Scientist: The target is a bacterial DUF2249 domain-containing protein: MNQQTFRANIDVRSIRPQERHPLIFRTFYELEPGEALLLTNDHDPKPLYYQFQQEQGENFNWQYLEEGPEIWQVQISKLG

The starting nanobody, numbered sequentially along its chain, is: QVQLQESGGGLVQAGGSLRLSCAGSGRTSERYADAWFRQAPGKEREFVSSILSRSGSRVYRDSVKGRFTIARDNAANAVYLQMNSLKPEDTAVYYCAAFLKSSSKFYWGQGTQVTVSS

Modelled complex:
């Protein structure tokens, strides 16, 4: 039972910049607590991390799975 | 690593109460959240309640709001679920879970059966 599965996989490299954050947050809102989404990007998505801190407070966890230089992947988990 | 052990399950009549306990090993400072999930036969596991480590904020599945209360006792390294006004649809195996900072995932207990008879 100690297995992480991704409910959603969002690769933003094919998504228009202005649509990226709204899609990611809508997807996160739709997760059940205990679920996670996988984010794939071509650079460190640090601005998104700060927005998650600001908007979600303690309700999320951010874990880098791949740290570039060409491919960045982050597990974003919903805690509550 | 954390090991979690649930207790307090059993058979109860509709309208009754049970208090589930979750005893854990490991330090509470390693946890971001503690939670209860449940799974009925043939159904997917579903979230019941969580309590967040920093704020102590509590989140509940809508169908249990007002009936269930989650609590954490940091000194005892324990988490509780007080279940009141139980209904047959609450019948399930209940799992406690803890989200650890170090591994960025939930760890799960073995489960305790709750059966609510009409």
């Amino acid at each position: 039972m100690n297995q992480q599965t991704f409910r959603a996989n969002i690769d933003v490299r094919s998504i228009r910049p202005q649509e990226r954050h709204p899609l990611i947050f809508r997807t996160f809102y739709e997760l059940e607590p205990g679920e996670a989404l996988l984010l794939t990007n071509d650079h460190d998505p640090k601005p998104l991390y700060y927005q998650f801190q600001q908007e979600q407070g303690e309700n999320f966890n951010w874990q880098y799975l791949e740290e570039g230089p060409e491919i960045w992947q982050v597990q974003i988990s919903k805690l509550g | 690593q954390v090991q979690l052990q649930e207790s307090g399950g059993g058979l109860v009549q509709a309208g009754g109460s049970l208090r589930l306990s979750c005893a854990g090993s490991g330090r509470t400072s390693e946890r971001y959240a503690d939670a209860w999930f449940r799974q009925a036969p043939g159904k997917e596991r579903e979230f019941v309640s969580s309590i967040l480590s920093r704020s102590g904020s509590r989140v509940y599945r809508d169908s249990v709001k007002g009936r269930f209360t989650i609590a954490r006792d940091n000194a005892a390294n324990a988490v509780y679920l007080q279940m009141n006004s139980l209904k047959p649809e609450d019948t399930a195996v209940y799992y406690c879970a803890a989200f650890l900072k170090s591994s960025s995932k939930f760890y799960w207990g073995q489960g305790t059966q709750v059966t609510v008879s009409s």

Colleague: Every structure and binding outcome here is computed, and none is measured.

Scientist: The first round is R54→N + F99→L + F106→H. The binder's R54 forms a salt bridge with target E58, F99 rests against target N61, S77 and L79, and F106 against target G34. What happens?

Colleague: This is predicted to bind worse, so the start remains the baseline. No reliable complex emerges. Losing a charge pair and two phenyl rings could matter, but their effects can't be separated.

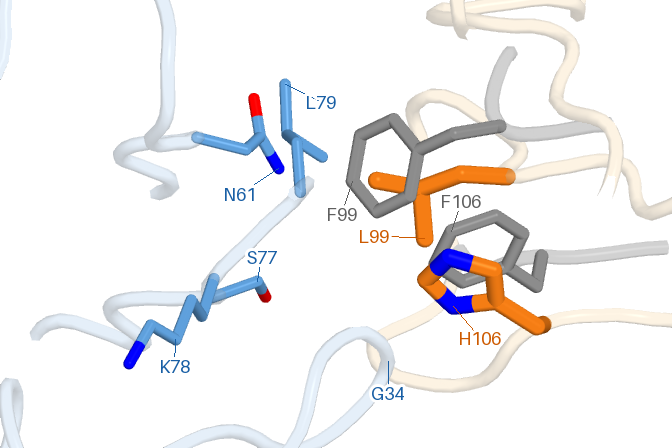
F106→H and F99→L near target G34, N61 and L79, with old side chains gray, new ones orange and target residues blue. These views use one predicted model apiece and draw its polar contacts as dashes; the text counts only contacts that most of the models share.

Scientist: What about Y32→L + L52→W + R54→K? Y32, in CDR1, contacts target N61 and L79, while L52, in CDR2, contacts target E58 and L79.

Colleague: The edits are predicted to be harmful and are dropped. The placement becomes uncertain. Lysine keeps the charge at 54, but tryptophan may be too broad for 52.

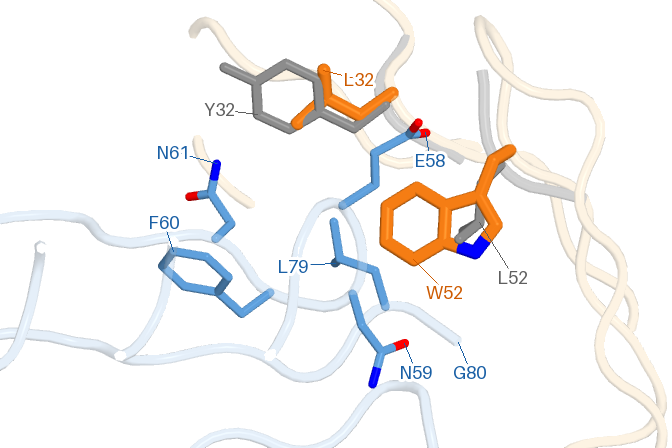
L52→W and Y32→L beside target E58, N61 and L79.

Scientist: Next comes Y32→N + L52→Y + R54→K + F99→Q, covering the residues around target E58 and L79.

Colleague: Predicted binding is worse, with no dependable pose, and the baseline stays. Polar groups may make poor partners for the target's leucine.

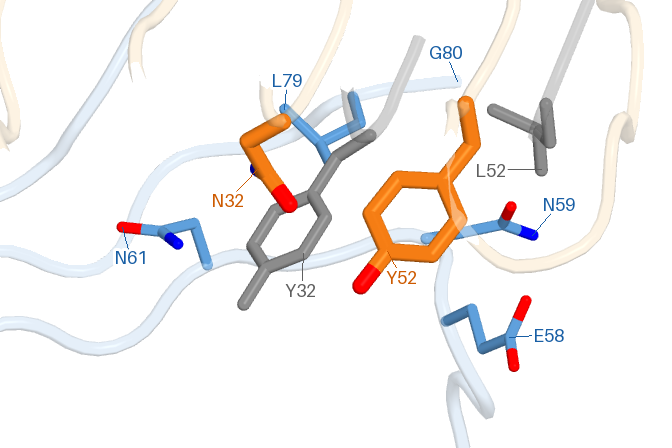
L52→Y and Y32→N near target E58, N61 and L79.

Scientist: And L52→R + S104→Y + K105→T? In CDR3, S104 hydrogen-bonds to target N61, Q63 and Q75, while K105 grazes target N2 and Q4.

Colleague: That set is predicted to be harmful and is discarded. There are no trustworthy contacts to read, though putting a charge beside target L79 and replacing serine's hydroxyl are both plausible costs.

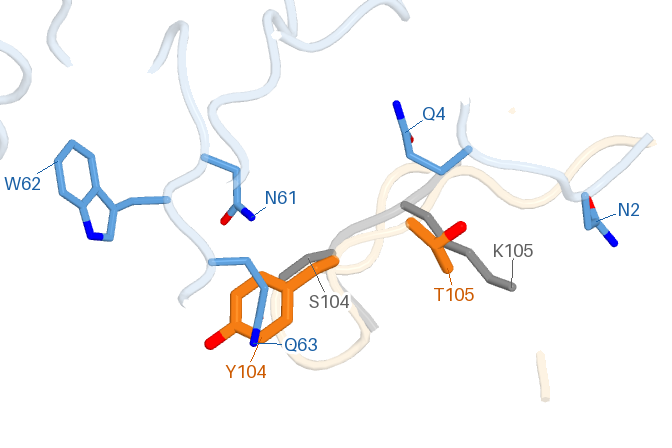
S104→Y and K105→T on the earlier pose, near target Q4, N61 and Q63.

Scientist: How does A33→K + L52→S + R54→K + S104→Y fare? A33 only brushes target L79.

Colleague: It is predicted to bind worse, so we keep the baseline. The binder finds no clear position, perhaps because lysine and serine give L79 a less nonpolar surrounding.

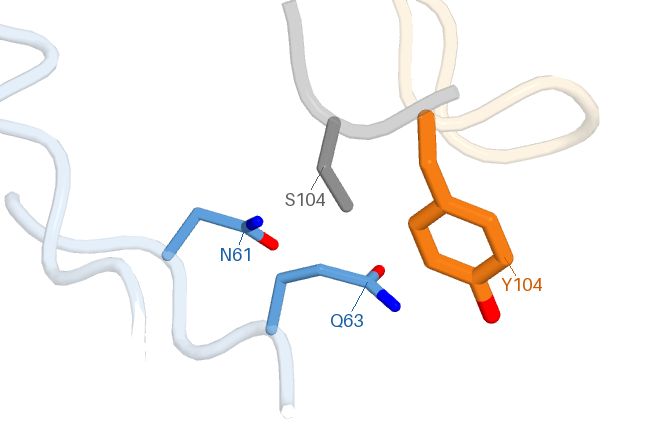
S104→Y on the earlier pose, beside target N61 and Q63.

Scientist: Then A33→M + S55→H + K105→Q? S55, in CDR2, hydrogen-bonds to target E58 through both backbone and side chain.

Colleague: These are predicted to be harmful, and none is kept. The complex is unresolved. Histidine might not reproduce serine's short reach to E58.

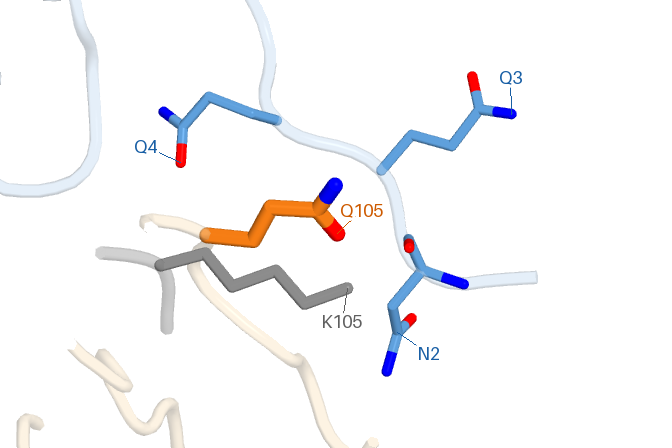
K105→Q near target N2, Q3 and Q4.

Scientist: Consider Y32→R + S104→R + Y107→G. Y107 lies against target N2.

Colleague: The combination is predicted to be harmless, binding about the same, and the baseline stands. R32 hydrogen-bonds to target N61 and the backbone of E58 and F60, while still touching L79. Binder R61 gains a salt bridge to target E32. However, R104 touches Q63 without serine's hydrogen bonds, G107 has no lasting contact, and F99 leaves target S77. Gains and losses may cancel.

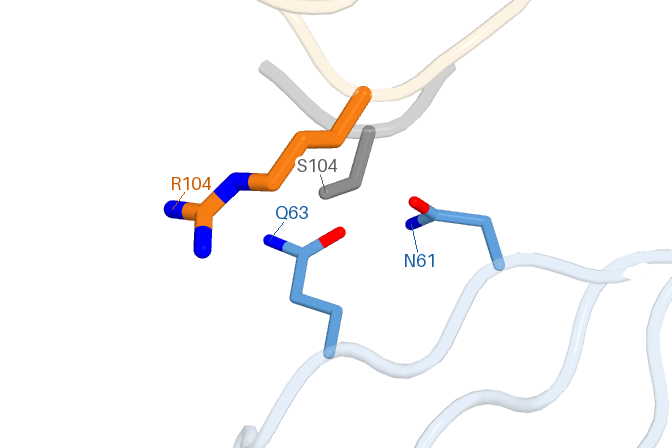
S104→R beside target N61 and Q63.

Scientist: What of F99→Y + S104→W + F106→K, at the CDR3 positions facing target L79, Q63 and G34?

Colleague: It is predicted to bind worse and is set aside. With no credible pose, I can only suspect that lysine is a poor substitute for a flat ring against G34.

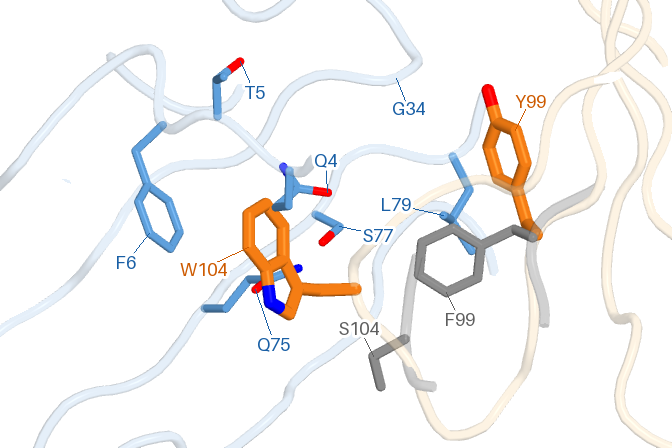
S104→W and F99→Y on the earlier pose, near target Q75, S77 and L79.

Scientist: Suppose both hydrogen-bonding serines change, the partners of target E58 and Q63: S55→R + S104→R.

Colleague: The pair is predicted to be harmful, yields no settled complex and is dropped. R104 is tolerated in other company, so suspicion leans toward R55. A positive charge near a glutamate still needs suitable geometry.

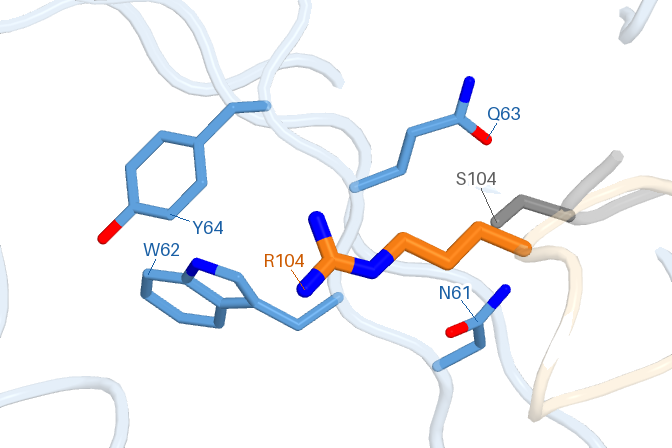
S104→R near target N61, Q63 and Y64.

Scientist: Now L52→F + S103→T. L52 meets target E58 and L79, and S103, in CDR3, has no persistent contact.

Colleague: This is predicted to bind far better and becomes the baseline. F52 keeps the same partners, and T103 grazes target Q63. Y32 now reaches target E58, and F106 reaches L79. Meanwhile R54 loses its salt bridge, S55 its backbone hydrogen bond and F99 its contact with S77. A phenyl ring may fill the space by L79 better than leucine, without tyrosine's hydroxyl or tryptophan's width, though T103 could contribute too.

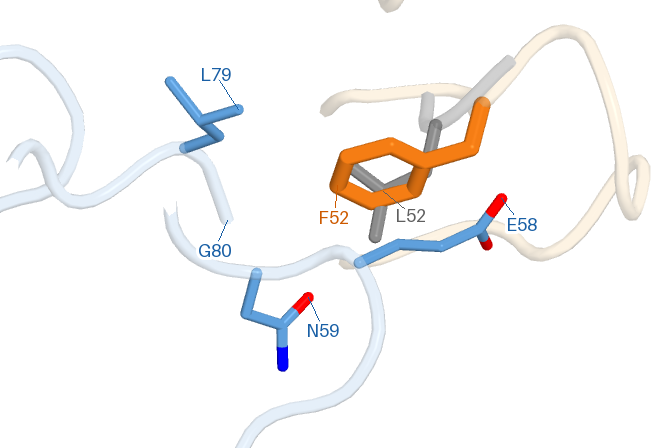
L52→F beside target E58, N59, L79 and G80.

Scientist: From there, F99→P + F106→Y? Both rings touch target L79, with F99 also on N61 and F106 on G34.

Colleague: Predicted binding is far worse, so both phenylalanines stay. No convincing arrangement remains. Proline removes a ring and restricts the backbone, which seems more disruptive than an added hydroxyl.

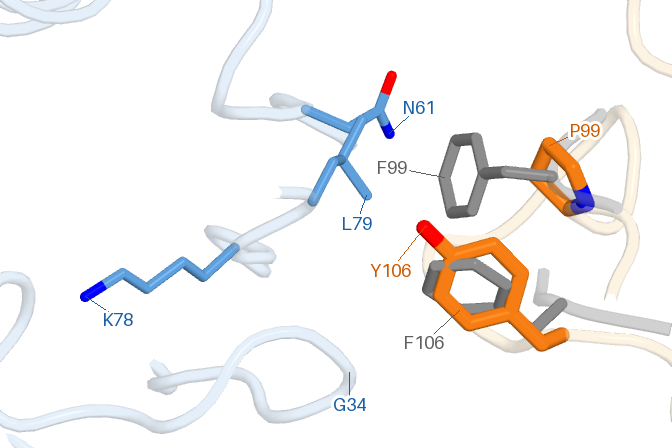
F106→Y and F99→P on the earlier pose, near target G34, N61 and L79.

Scientist: How about S57→R + S104→G + F106→W? S57, in CDR2, skims target E58, S104 contacts N61 and Q63, and F106 covers G34 and L79.

Colleague: Together they are predicted to be helpful, and all enter the baseline. R57 makes a salt bridge with target E58 and a hydrogen bond to N59. The backbone of G104 bonds to target Q75, W106 keeps the old ring's partners, and F99 regains S77. Restored charge pairing, a closer loop and a broader ring could each help.

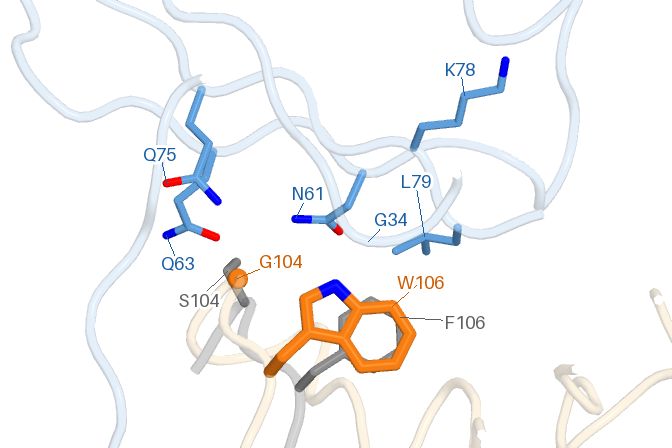
F106→W and S104→G near target G34, Q63, Q75 and L79.

Scientist: Next is F99→S + G104→P. F99 spans target N61, S77 and L79, and G104 has that backbone bond to Q75.

Colleague: The variant is predicted to bind far worse and is rejected. Its pose is uncertain, but serine covers much less surface, and proline has no backbone NH to donate, so either might undermine CDR3.

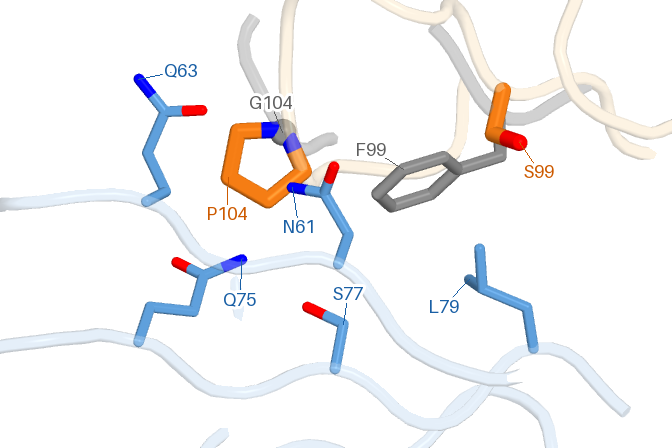
G104→P and F99→S on the earlier pose, near target N61, Q75 and L79.

Scientist: And in CDR2, S50→A + F52→S + R57→V? S50 lightly touches target L79, F52 meets E58, L79 and G80, and R57 pairs with E58.

Colleague: They are predicted to be very harmful, leaving the baseline unchanged. The binder has no reliable placement, probably because the ring and the salt bridge disappear together.

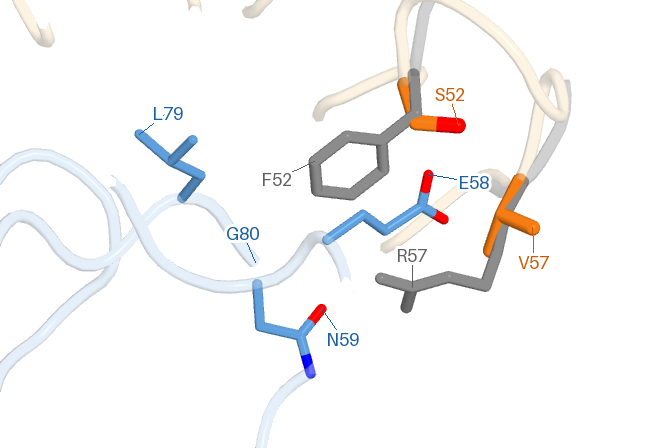
F52→S and R57→V on the earlier pose, near target E58, N59 and L79.

Scientist: What about R31→I + Y32→K + R58→T + K101→Q? Y32 leans on target E58 and L79, and K101 skims N61 and Q63. Neither arginine has a lasting contact.

Colleague: This is predicted to bind better and is the new baseline. K32 hydrogen-bonds to the backbone of target F60 and still touches L79. I31 and T58 stay clear, and Q101 remains marginal. S50 bonds to the L79 backbone and F52 reaches target N59, while R57 loses its packing against E58. Like the earlier arginine at 32, lysine seems to offer a nonpolar stem and a hydrogen-bonding tip, although the gain belongs to the whole set.

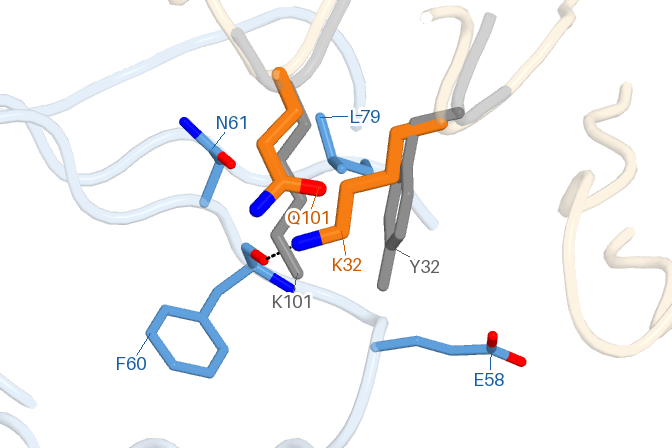
Y32→K and K101→Q near target E58, F60, N61 and L79.

Scientist: Then A33→V + L100→N? A33 just reaches target L79, and L100, in CDR3, makes no stable contact.

Colleague: The pair is predicted to be helpful and is carried forward. V33 sits against L79, while N100 stays off the target. K32 gains contact with target E58 and the S102 backbone bonds to Q63, though the new S50 and F52 contacts vanish. Valine may fill a small gap that suits lysine and methionine less well. The contacts don't reveal any role for N100.

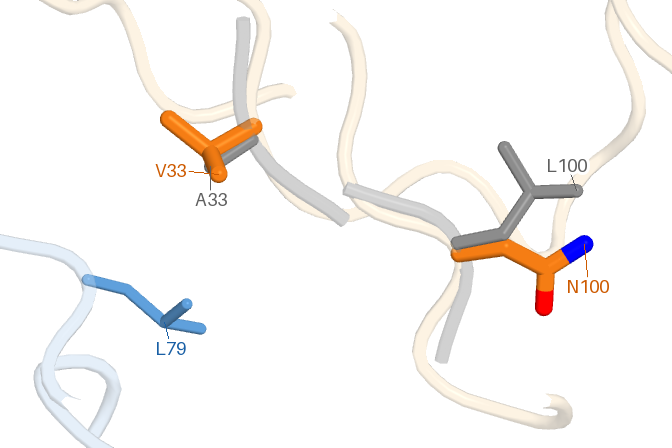
A33→V and L100→N, with target L79.

Scientist: Take V33→A + S50→R + T103→S + G104→D. V33 contacts target L79 and S50 grazes it, T103 brushes Q63, and the G104 backbone bonds to Q63 and Q75.

Colleague: It is predicted to bind far worse, so the baseline holds. No clear complex forms in the model. Less packing at 33, or new charges near L79 and the glutamines, could be responsible.

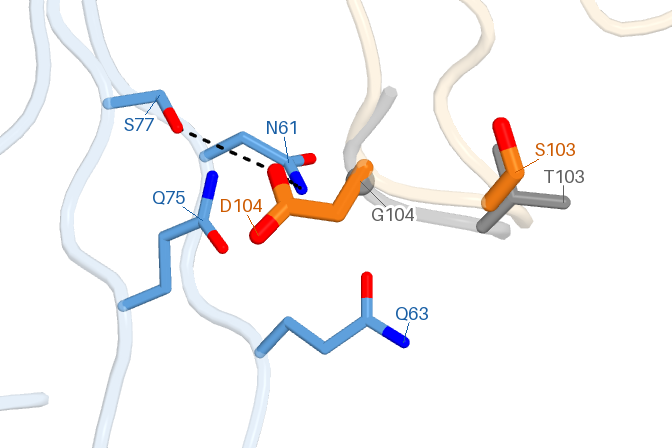
G104→D and T103→S near target N61, Q63, Q75 and S77.

Scientist: And F52→I + T103→S + W106→R? Both rings touch target L79, with F52 also on E58 and G80, and W106 on G34.

Colleague: These are predicted to be strongly harmful and are dropped. The pose is unreliable, plausibly because neither replacement supplies a flat aromatic face.

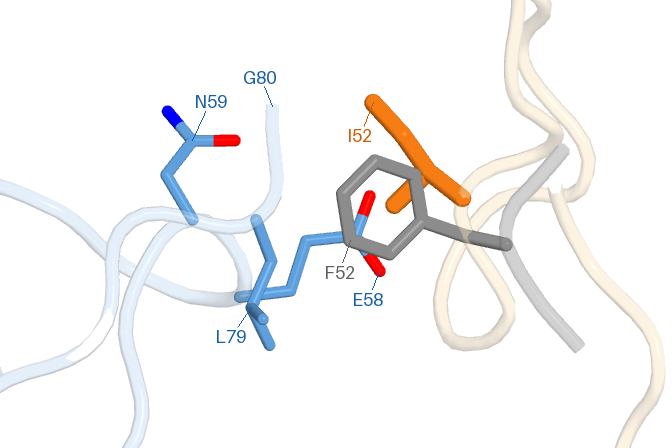
F52→I on the earlier pose, beside target E58, L79 and G80.

Scientist: Which design comes out best overall?

Colleague: The baseline reached with A33→V + L100→N, which has a confident modelled interface and is predicted to bind far better than the start: QVQLQESGGGLVQAGGSLRLSCAGSGRTSEIKVDAWFRQAPGKEREFVSSIFSRSGRTVYRDSVKGRFTIARDNAANAVYLQMNSLKPEDTAVYYCAAFNQSTGKWYWGQGTQVTVSS

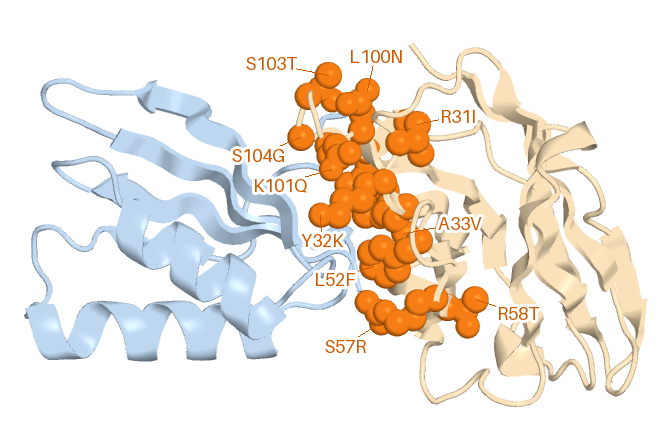
The final complex, with the target pale blue, the binder pale orange and side chains that differ from the start as orange spheres.

Scientist: So what does this target want from a binder?

Colleague: The predictions favor a nonpolar cluster around target L79, built from binder V33, F52, F99 and W106 and the stem of K32. Framework F37 and F47 cover target G34 and P33. Around this, they favor well-placed polar partners: K32 for the target's F60 backbone, S55 and R57 for E58, framework E44 for R7, and the backbone of S102 and G104 for Q63, with G104 also reaching Q75.

They disfavor sets that replace phenylalanine at 52 or 99, put a charge at 33, 50 or 106, enlarge S55, or place proline in the contacting part of CDR3. Glycine looks best at 104, although arginine is tolerated there in one setting. Since every round combines edits, each preference at a single position remains an inference.